Nanobody design against a bacterial DUF1330 protein

A glutamate with an arginine close by gives one edge of this helical site a mixed charge, next to a stretch of alanines and other nonpolar side chains. The site belongs to a bacterial DUF1330 domain-containing protein, and the binder is a nanobody of 112 residues.

Target sequence: MATPSTENGLTLTVMLWAVPGLEQELSAYEDAVLALLPRYGGRVAERVRRREPDEEHPLEVQVIDLPDTDALEGFLVDPERTSMSSVRDRCVARTQMFEVVRPVPGGPGPSR

Starting binder: EVQLVESGGGLVQAGGSLRLSCVASGITSNSVLMAWYRQPPGNERDWVATILNDYANYADSVKGRFTVSRDNAKNTLYLQMNSLEPEDTATYYCWDPIRRIWGQGTLVTVSS

In silico complex, binder last:
């Protein structure tokens, strides 16, 4: 079989750069927005925060699973999410988001 | 247990002012991100304002007339409402989008 299998259909990586000095605010904003994902069948698969923040690197990197692009569209226009757009722009300097896949491991069982 | 308690509602004539308060009951500090919503009689709950620390953004219908502020020492969020209009008649709620907690609401009635 040549077709790859993805259970949720859409996996995204999101990278967020903070406005300097507003790193805590970015993370609080993300706490509120990511809580909306279950409305659309979504979840946060991974969320990490840079240990020593700086301007060059993203403060947060997230991996998000959604069922499809309709779910993503619904999330992006969620009225609670859009009510926070201006405060997002206050604390988030840059965002990058792109679709990813999880590579299939070629080896035997889990590492030790 | 954390509860949000609004106060300061009442009857006011058009052109008047009111200041609403939202106090978290217990020891818990208010989240850095908070919001105000309102529900006009017979209608759905509408977004009014969102505040991130001391930075606030407002719905178009209230810009220039309403101001959100906070007093962290008192664990209190405020909504100053000036130049009130009959269309501002609603039950006003504070909302914690991180904890996902609504207050009980406080009624504001603006008479002609």
């Amino acid at each position: 079989m040549a077709t790859p299998s993805t259970e949720n259909g859409l996996t995204l990586t999101v990278m967020l750069w903070a406005v300097p000095g507003l790193e805590q605010e970015l993370s609080a904003y993300e706490d509120a927005v990511l809580a909306l994902l279950p409305r659309y069948g979504g979840r946060v698969a991974e969320r990490v925060r840079r240990r020593e923040p700086d301007e060059e690197h993203p403060l947060e990197v997230q991996v998000i699973d959604l069922p499809d692009t309709d779910a993503l569209e619904g999330f992006l226009v969620d009225p609670e999410r859009t009510s926070m757009s201006s405060v997002r722009d206050r604390c988030v300097a840059r965002t990058q988001m792109f679709e990813v896949v999880r590579p299939v491991p070629g080896g035997p069982g889990p590492s030790r | 247990e954390v509860q949000l308690v609004e106060s300061g509602g009442g009857l006011v004539q058009a052109g008047g002012s009111l200041r609403l308060s939202c106090v978290a009951s217990g020891i818990t500090s208010n989240s850095v991100l908070m919001a105000w919503y309102r529900q006009p009689p017979g209608n759905e709950r509408d977004w009014v304002a969102t505040i991130l620390n001391d930075y606030a953004n407002y719905a178009d219908s209230v810009k220039g007339r309403f101001t959100v502020s906070r007093d962290n020492a008192k664990n209190t969020l405020y909504l100053q409402m000036n130049s009130l209009e009959p269309e501002d008649t609603a039950t006003y709620y504070c909302w914690d989008p991180i904890r996902r907690i609504w207050g009980q609401g406080t009624l504001v009635t603006v008479s002609s």

All structures and changes in binding here are computed, and none has been confirmed by measurement. Numbering runs sequentially along each chain and follows no antibody scheme. Replacements are always in the binder, and each round modifies the running best.

At the start, the binder's CDR1 touches target M84 through L33. Its CDR2 lies along target E25 and the stretch from S83 to C91, while CDR3 covers target A28, D31 and A32 and reaches E80.

Round 1 makes T50I in CDR2, which is predicted to leave a poorer binder. The threonine hydrogen-bonds to the backbone of target S83 and rests against V87. Isoleucine has no hydroxyl and ends up against target E25 and A28 in a different pose, so the original niche may not accommodate it.

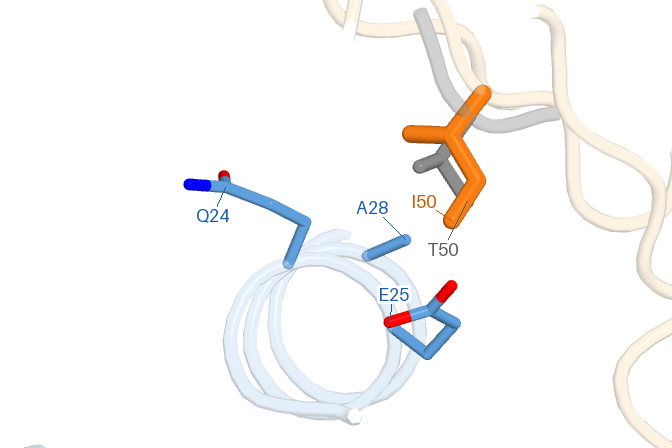
T50I near target Q24, E25 and A28, with the old binder laid onto the new pose, the old side chain gray, the new one orange and target residues blue. The close-ups each come from a single predicted structure, whose polar contacts are dashed; a bond that most other predictions lack is treated as absent in the text.

Round 2 makes T28S in CDR1, and predicted affinity falls sharply. The threonine has no lasting contact with the target, yet the serine variant cannot be placed reliably. The contacts do not explain this.

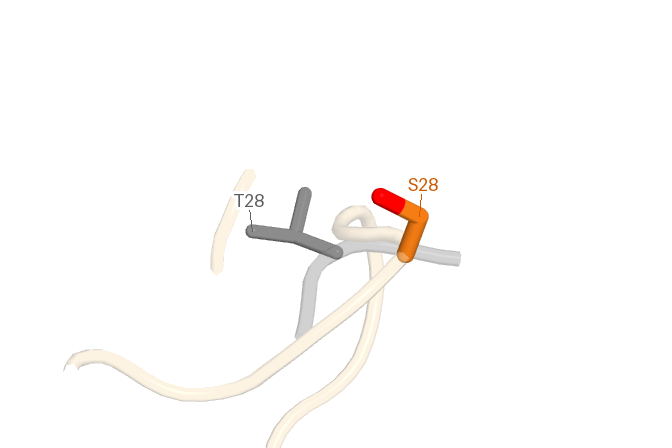
T28S laid onto the earlier pose, with no target residue close enough to draw.

If the binder takes on I98L in round 3, its engagement will likely be severely impaired. This CDR3 isoleucine lies against target A28, D31 and A32, and with leucine no dependable pose emerges. The two are isomers, so the shallow alanine patch may be sensitive to where a side chain branches.

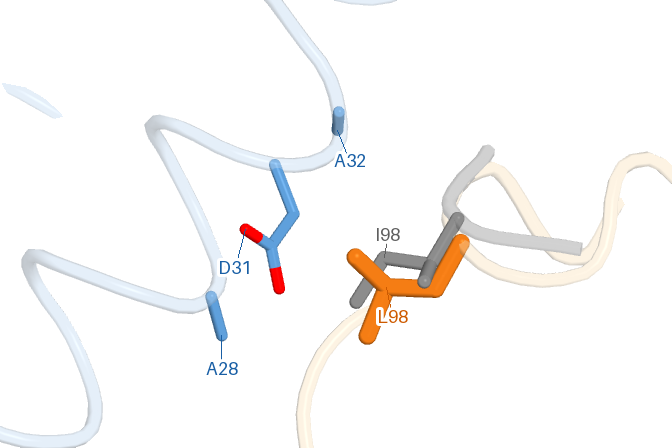
I98L beside target A28, D31 and A32.

With L33G, N57G and I98V in round 4, the binder is expected to hold the target far more loosely. The glycines remove side chains that meet target M84 and S86, and valine offers the alanine patch less surface. No convincing complex is found, and the blame cannot be divided.

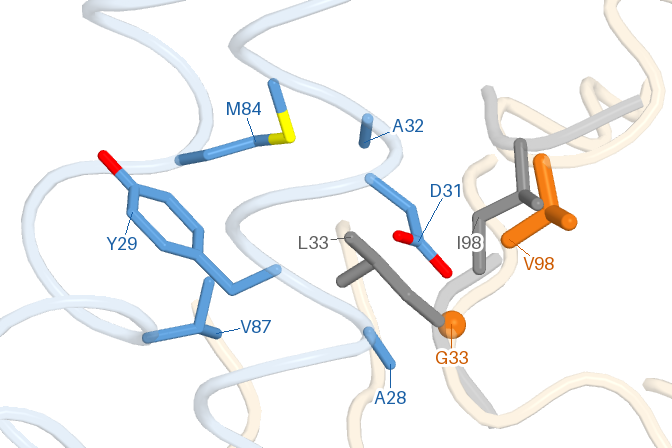
I98V and L33G laid onto the earlier pose, near target A28, Y29, D31, A32, M84 and V87.

In round 5, the Y55W variant is modelled as a better binder than the running best. Both rings at this CDR2 position lie over target S86, V87 and R90, and binder V32 now also meets target Q24 and A28. The broader ring or the added CDR1 contact could account for the gain. Y55W is carried forward.

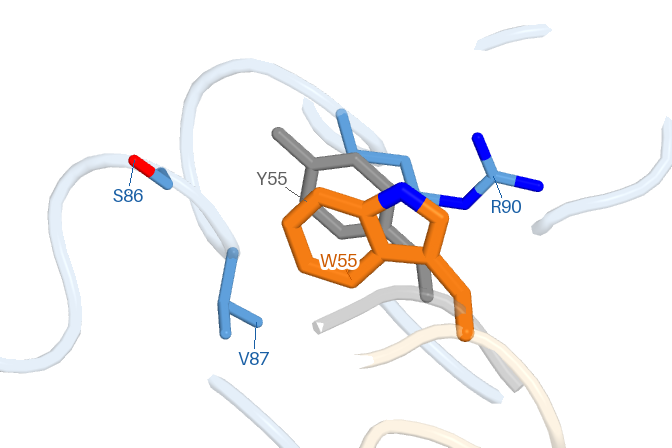
Y55W beside target S86, V87 and R90.

Introduced in round 6, N57D produces a large predicted loss in binding. Aspartate keeps this CDR2 position's hydrogen bond to target S86, so the local contacts explain little. Elsewhere, binder Y37 gains a hydrogen bond to target S83, while binder V32 leaves target Q24 and binder P97 leaves target A32.

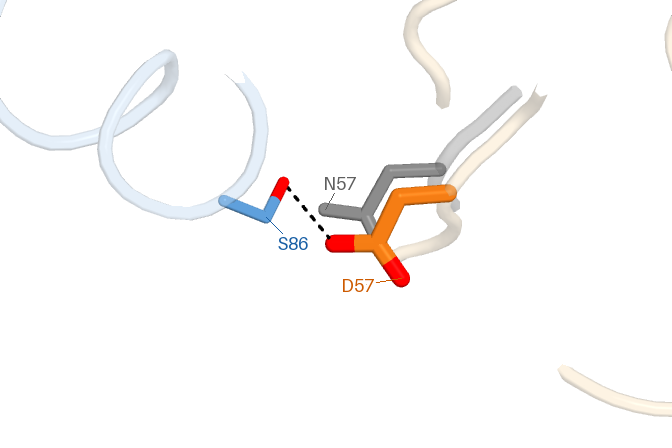
N57D beside target S86.

Round 7 combines L52N, W95R and R100V, predicted to leave a much poorer binder. Beforehand, binder L52 touches target E25 and V87, while in CDR3 W95 hydrogen-bonds to target E80 and R100 forms a salt bridge with it. The variant has no trustworthy pose. Changing a nonpolar contact and both partners of E80 at once may be too disruptive.

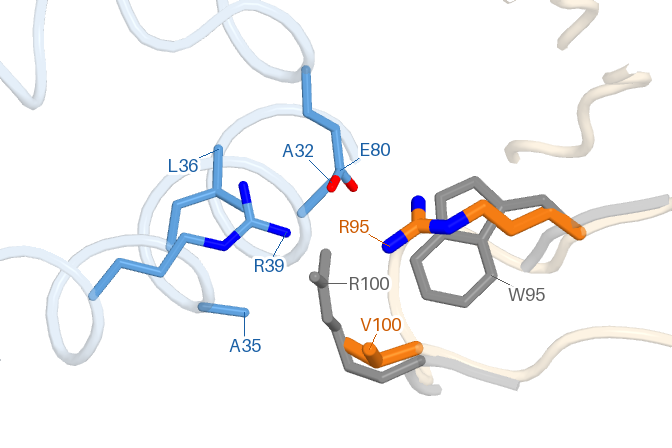
R100V and W95R laid onto the earlier pose, near target A32, A35, L36, R39 and E80.

For N53K, N57T and W95R in round 8, computed affinity drops steeply. Binder K53 and R95 turn hydrogen bonds with target E25 and E80 into salt bridges, but R95 also sits near the positive target R39. Threonine loses the hydrogen bond to target S86, and binder V32 and P97 lose their contacts. New charge pairs do not guarantee a better interface.

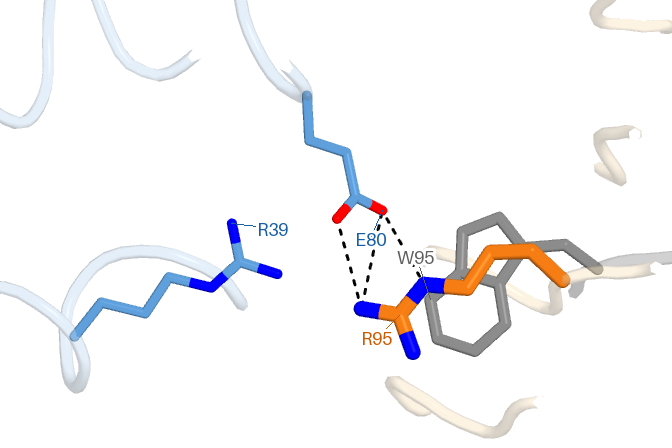
W95R beside target R39 and E80.

If the binder takes on V32L, N53G and N57D in round 9, its engagement will likely be enhanced. The longer CDR1 leucine adds target E25 to the Q24 and A28 that valine touches. Glycine gives up the CDR2 hydrogen bond to E25, aspartate keeps the one to target S86, and binder W47 leaves target S83. None can be credited alone, but all three are carried forward, including the N57D that fares badly by itself in round 6.

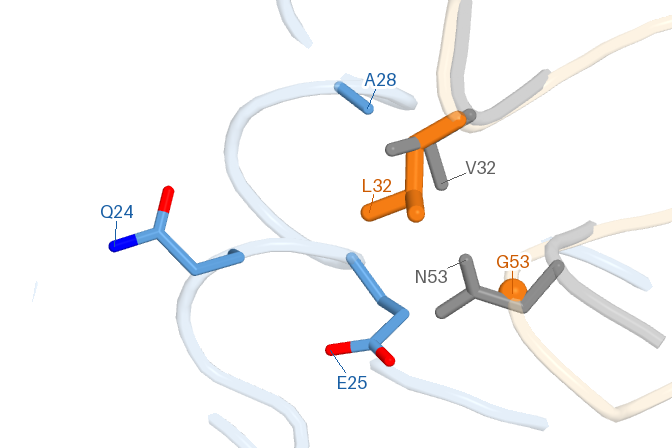
V32L and N53G near target Q24, E25 and A28.

With W55Y in round 10, the binder is expected to hold the target more tightly. Tyrosine still covers target S86, V87 and R90, and now hydrogen-bonds to S86 in place of binder D57. Binder W47 regains target S83, while binder L33 eases off target V87. This reverses round 5, so the preferred ring seems to depend on its neighbours. W55Y is carried forward.

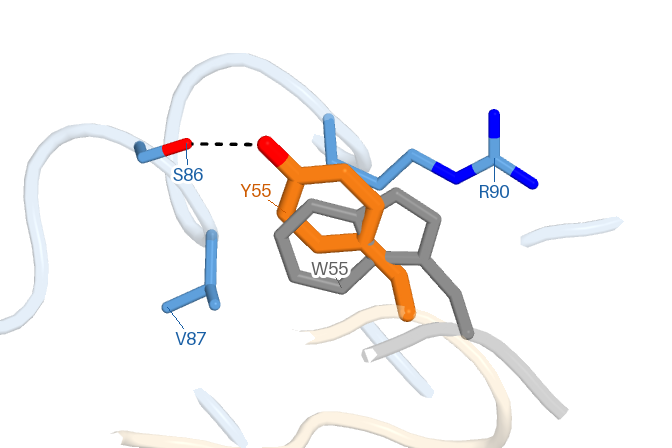
W55Y beside target S86, V87 and R90.

In round 11, the R100N variant is modelled as a far worse binder. Arginine bridges to target E80 despite the nearby R39, whereas the short, neutral asparagine only grazes R39. Binder W95 and Y55 also lose their hydrogen bonds, and new contacts from binder L33 and Y37 do not compensate. The salt bridge appears to help seat the interface.

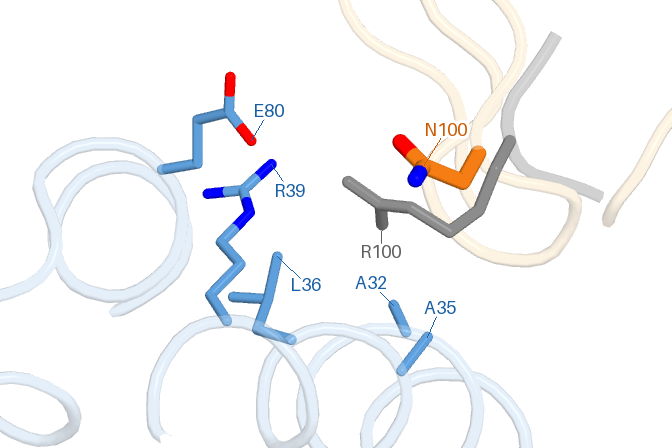
R100N near target A32, A35, L36, R39 and E80.

Introduced together in round 12, W95F, P97W and R100K produce a large predicted loss. Binder W97 extends beyond proline's contact with target A32 to L36, E80 and M84. However, phenylalanine lacks the ring NH that can donate to E80, and lysine settles against target A35. Both polar links to E80 vanish, which plausibly outweighs the added surface.

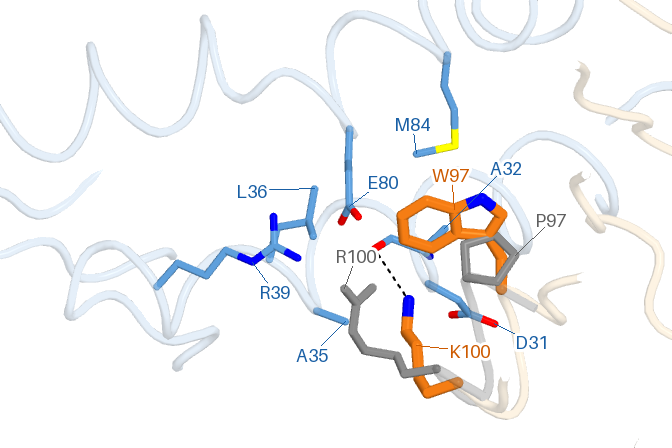
R100K and P97W near target D31, A32, A35, L36, R39, E80 and M84.

In round 13, L52V is predicted to leave binding about unchanged. Valine keeps target E25 and V87 but falls short of C91, while binder L33 draws closer to target A28, Y29 and M84. The C91 contact seems dispensable, or else is offset. The running best keeps leucine.

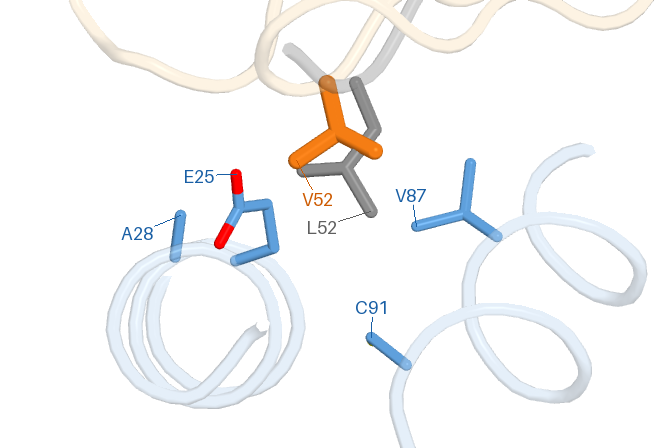
L52V near target E25, A28, V87 and C91.

For T50N in round 14, predicted affinity falls a long way. Asparagine hydrogen-bonds to the backbone of target S83 but gives up threonine's contact with V87. Binder Y55 also loses V87 and its bond to target S86, and binder I98 loses target A32. Taken with round 1, this suggests that compact threonine suits the space beside V87 better than a larger group, polar or not.

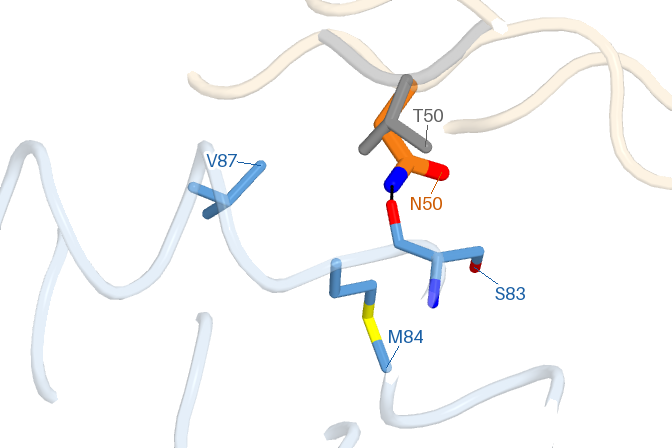
T50N near target S83, M84 and V87.

If the binder takes on L32H, W95H and I98V in round 15, its engagement will likely be impaired. Binder H32 keeps target A28 but loses Q24 and E25, H95 only brushes target E80, and V98 keeps target D31 and A32 but loses A28. Each covers less than its predecessor, so any could contribute.

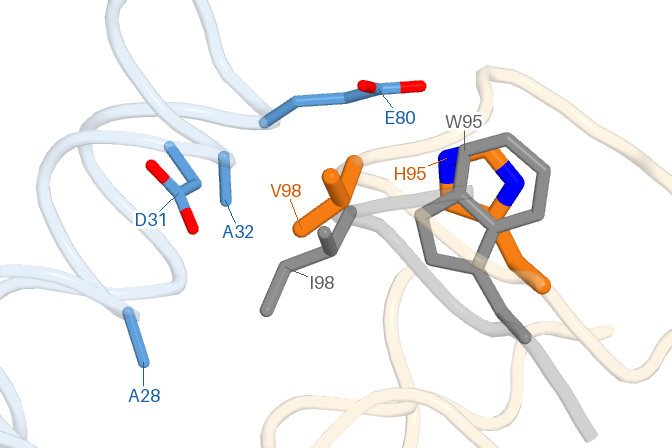
I98V and W95H near target A28, D31, A32 and E80.

With L33V in round 16, the binder is expected to hold the target more loosely. Leucine lightly skims target A28, Y29, A32, M84 and V87, whereas the shorter valine settles on A28 alone. Loosely filling the space between the helices may be worth more than one firm contact.

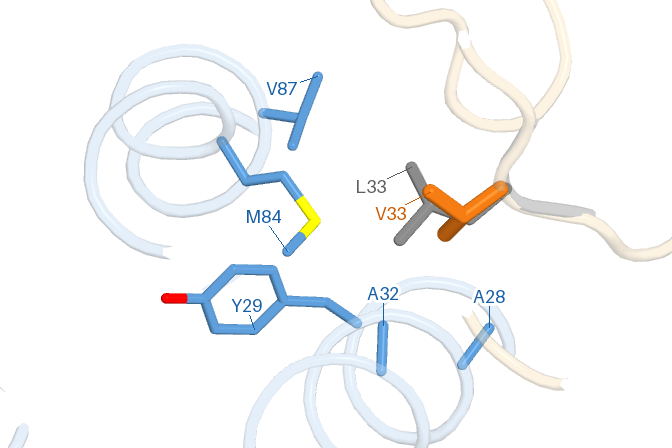
L33V near target A28, Y29, A32, M84 and V87.

In round 17, the R100E variant is modelled as a far worse binder. A negative charge might seem suited to target R39, but glutamate lies against target A35 and forms no salt bridge. As with asparagine and lysine here, the link to target E80 is gone, which is the likely common cost.

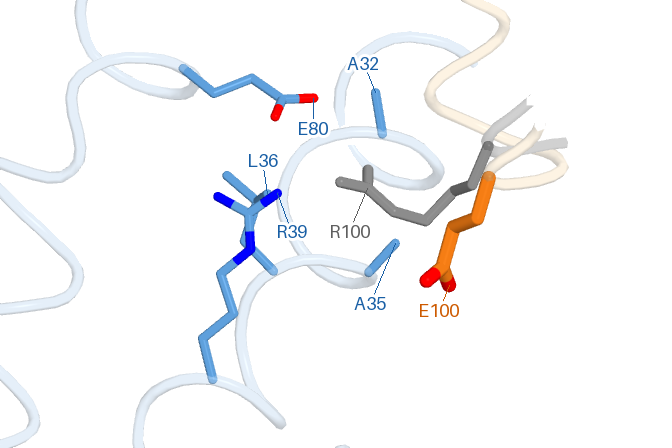
R100E near target A32, A35, L36, R39 and E80.

The overall best is the design from round 10. It differs from the start by V32L, N53G and N57D, has a confidently modelled interface, and is predicted to bind far better.

Final binder: EVQLVESGGGLVQAGGSLRLSCVASGITSNSLLMAWYRQPPGNERDWVATILGDYADYADSVKGRFTVSRDNAKNTLYLQMNSLEPEDTATYYCWDPIRRIWGQGTLVTVSS

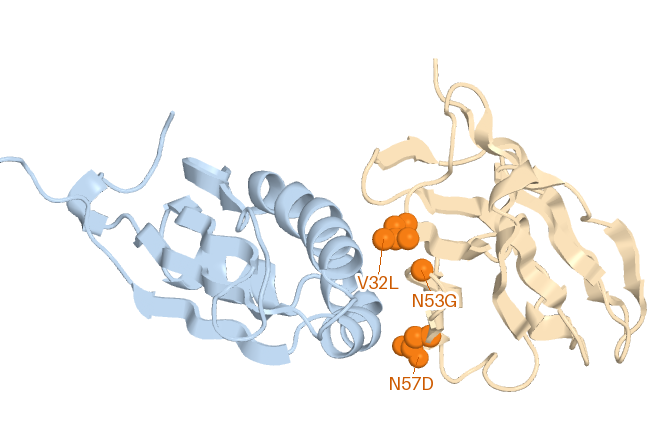
The final complex, with the target pale blue, the binder pale orange and the side chains that differ from the start as orange spheres.

At target E80, the predictions favor a long cationic side chain and an aromatic hydrogen-bond donor, supplied by binder R100 and W95. The evidence is firmer for R100, since W95 changes only alongside other replacements. Over the target patch of A28, D31 and A32, they favor binder I98, with P97 beside it. They also favor leucine at binder 33, between the helices, and at binder 32, against target Q24, E25 and A28, though the latter arrives only together with G53 and D57.

Around target V87, the predictions favor a compact threonine at binder 50, leucine or valine at 52, and an aromatic ring at 55 reaching target S86 and R90, with tyrosine preferred in the final setting. They disfavor giving up the E80 salt bridge, enlarging binder 50, shortening binder 33 and introducing N57D on its own. Even conservative replacements such as I98L and T28S call for caution.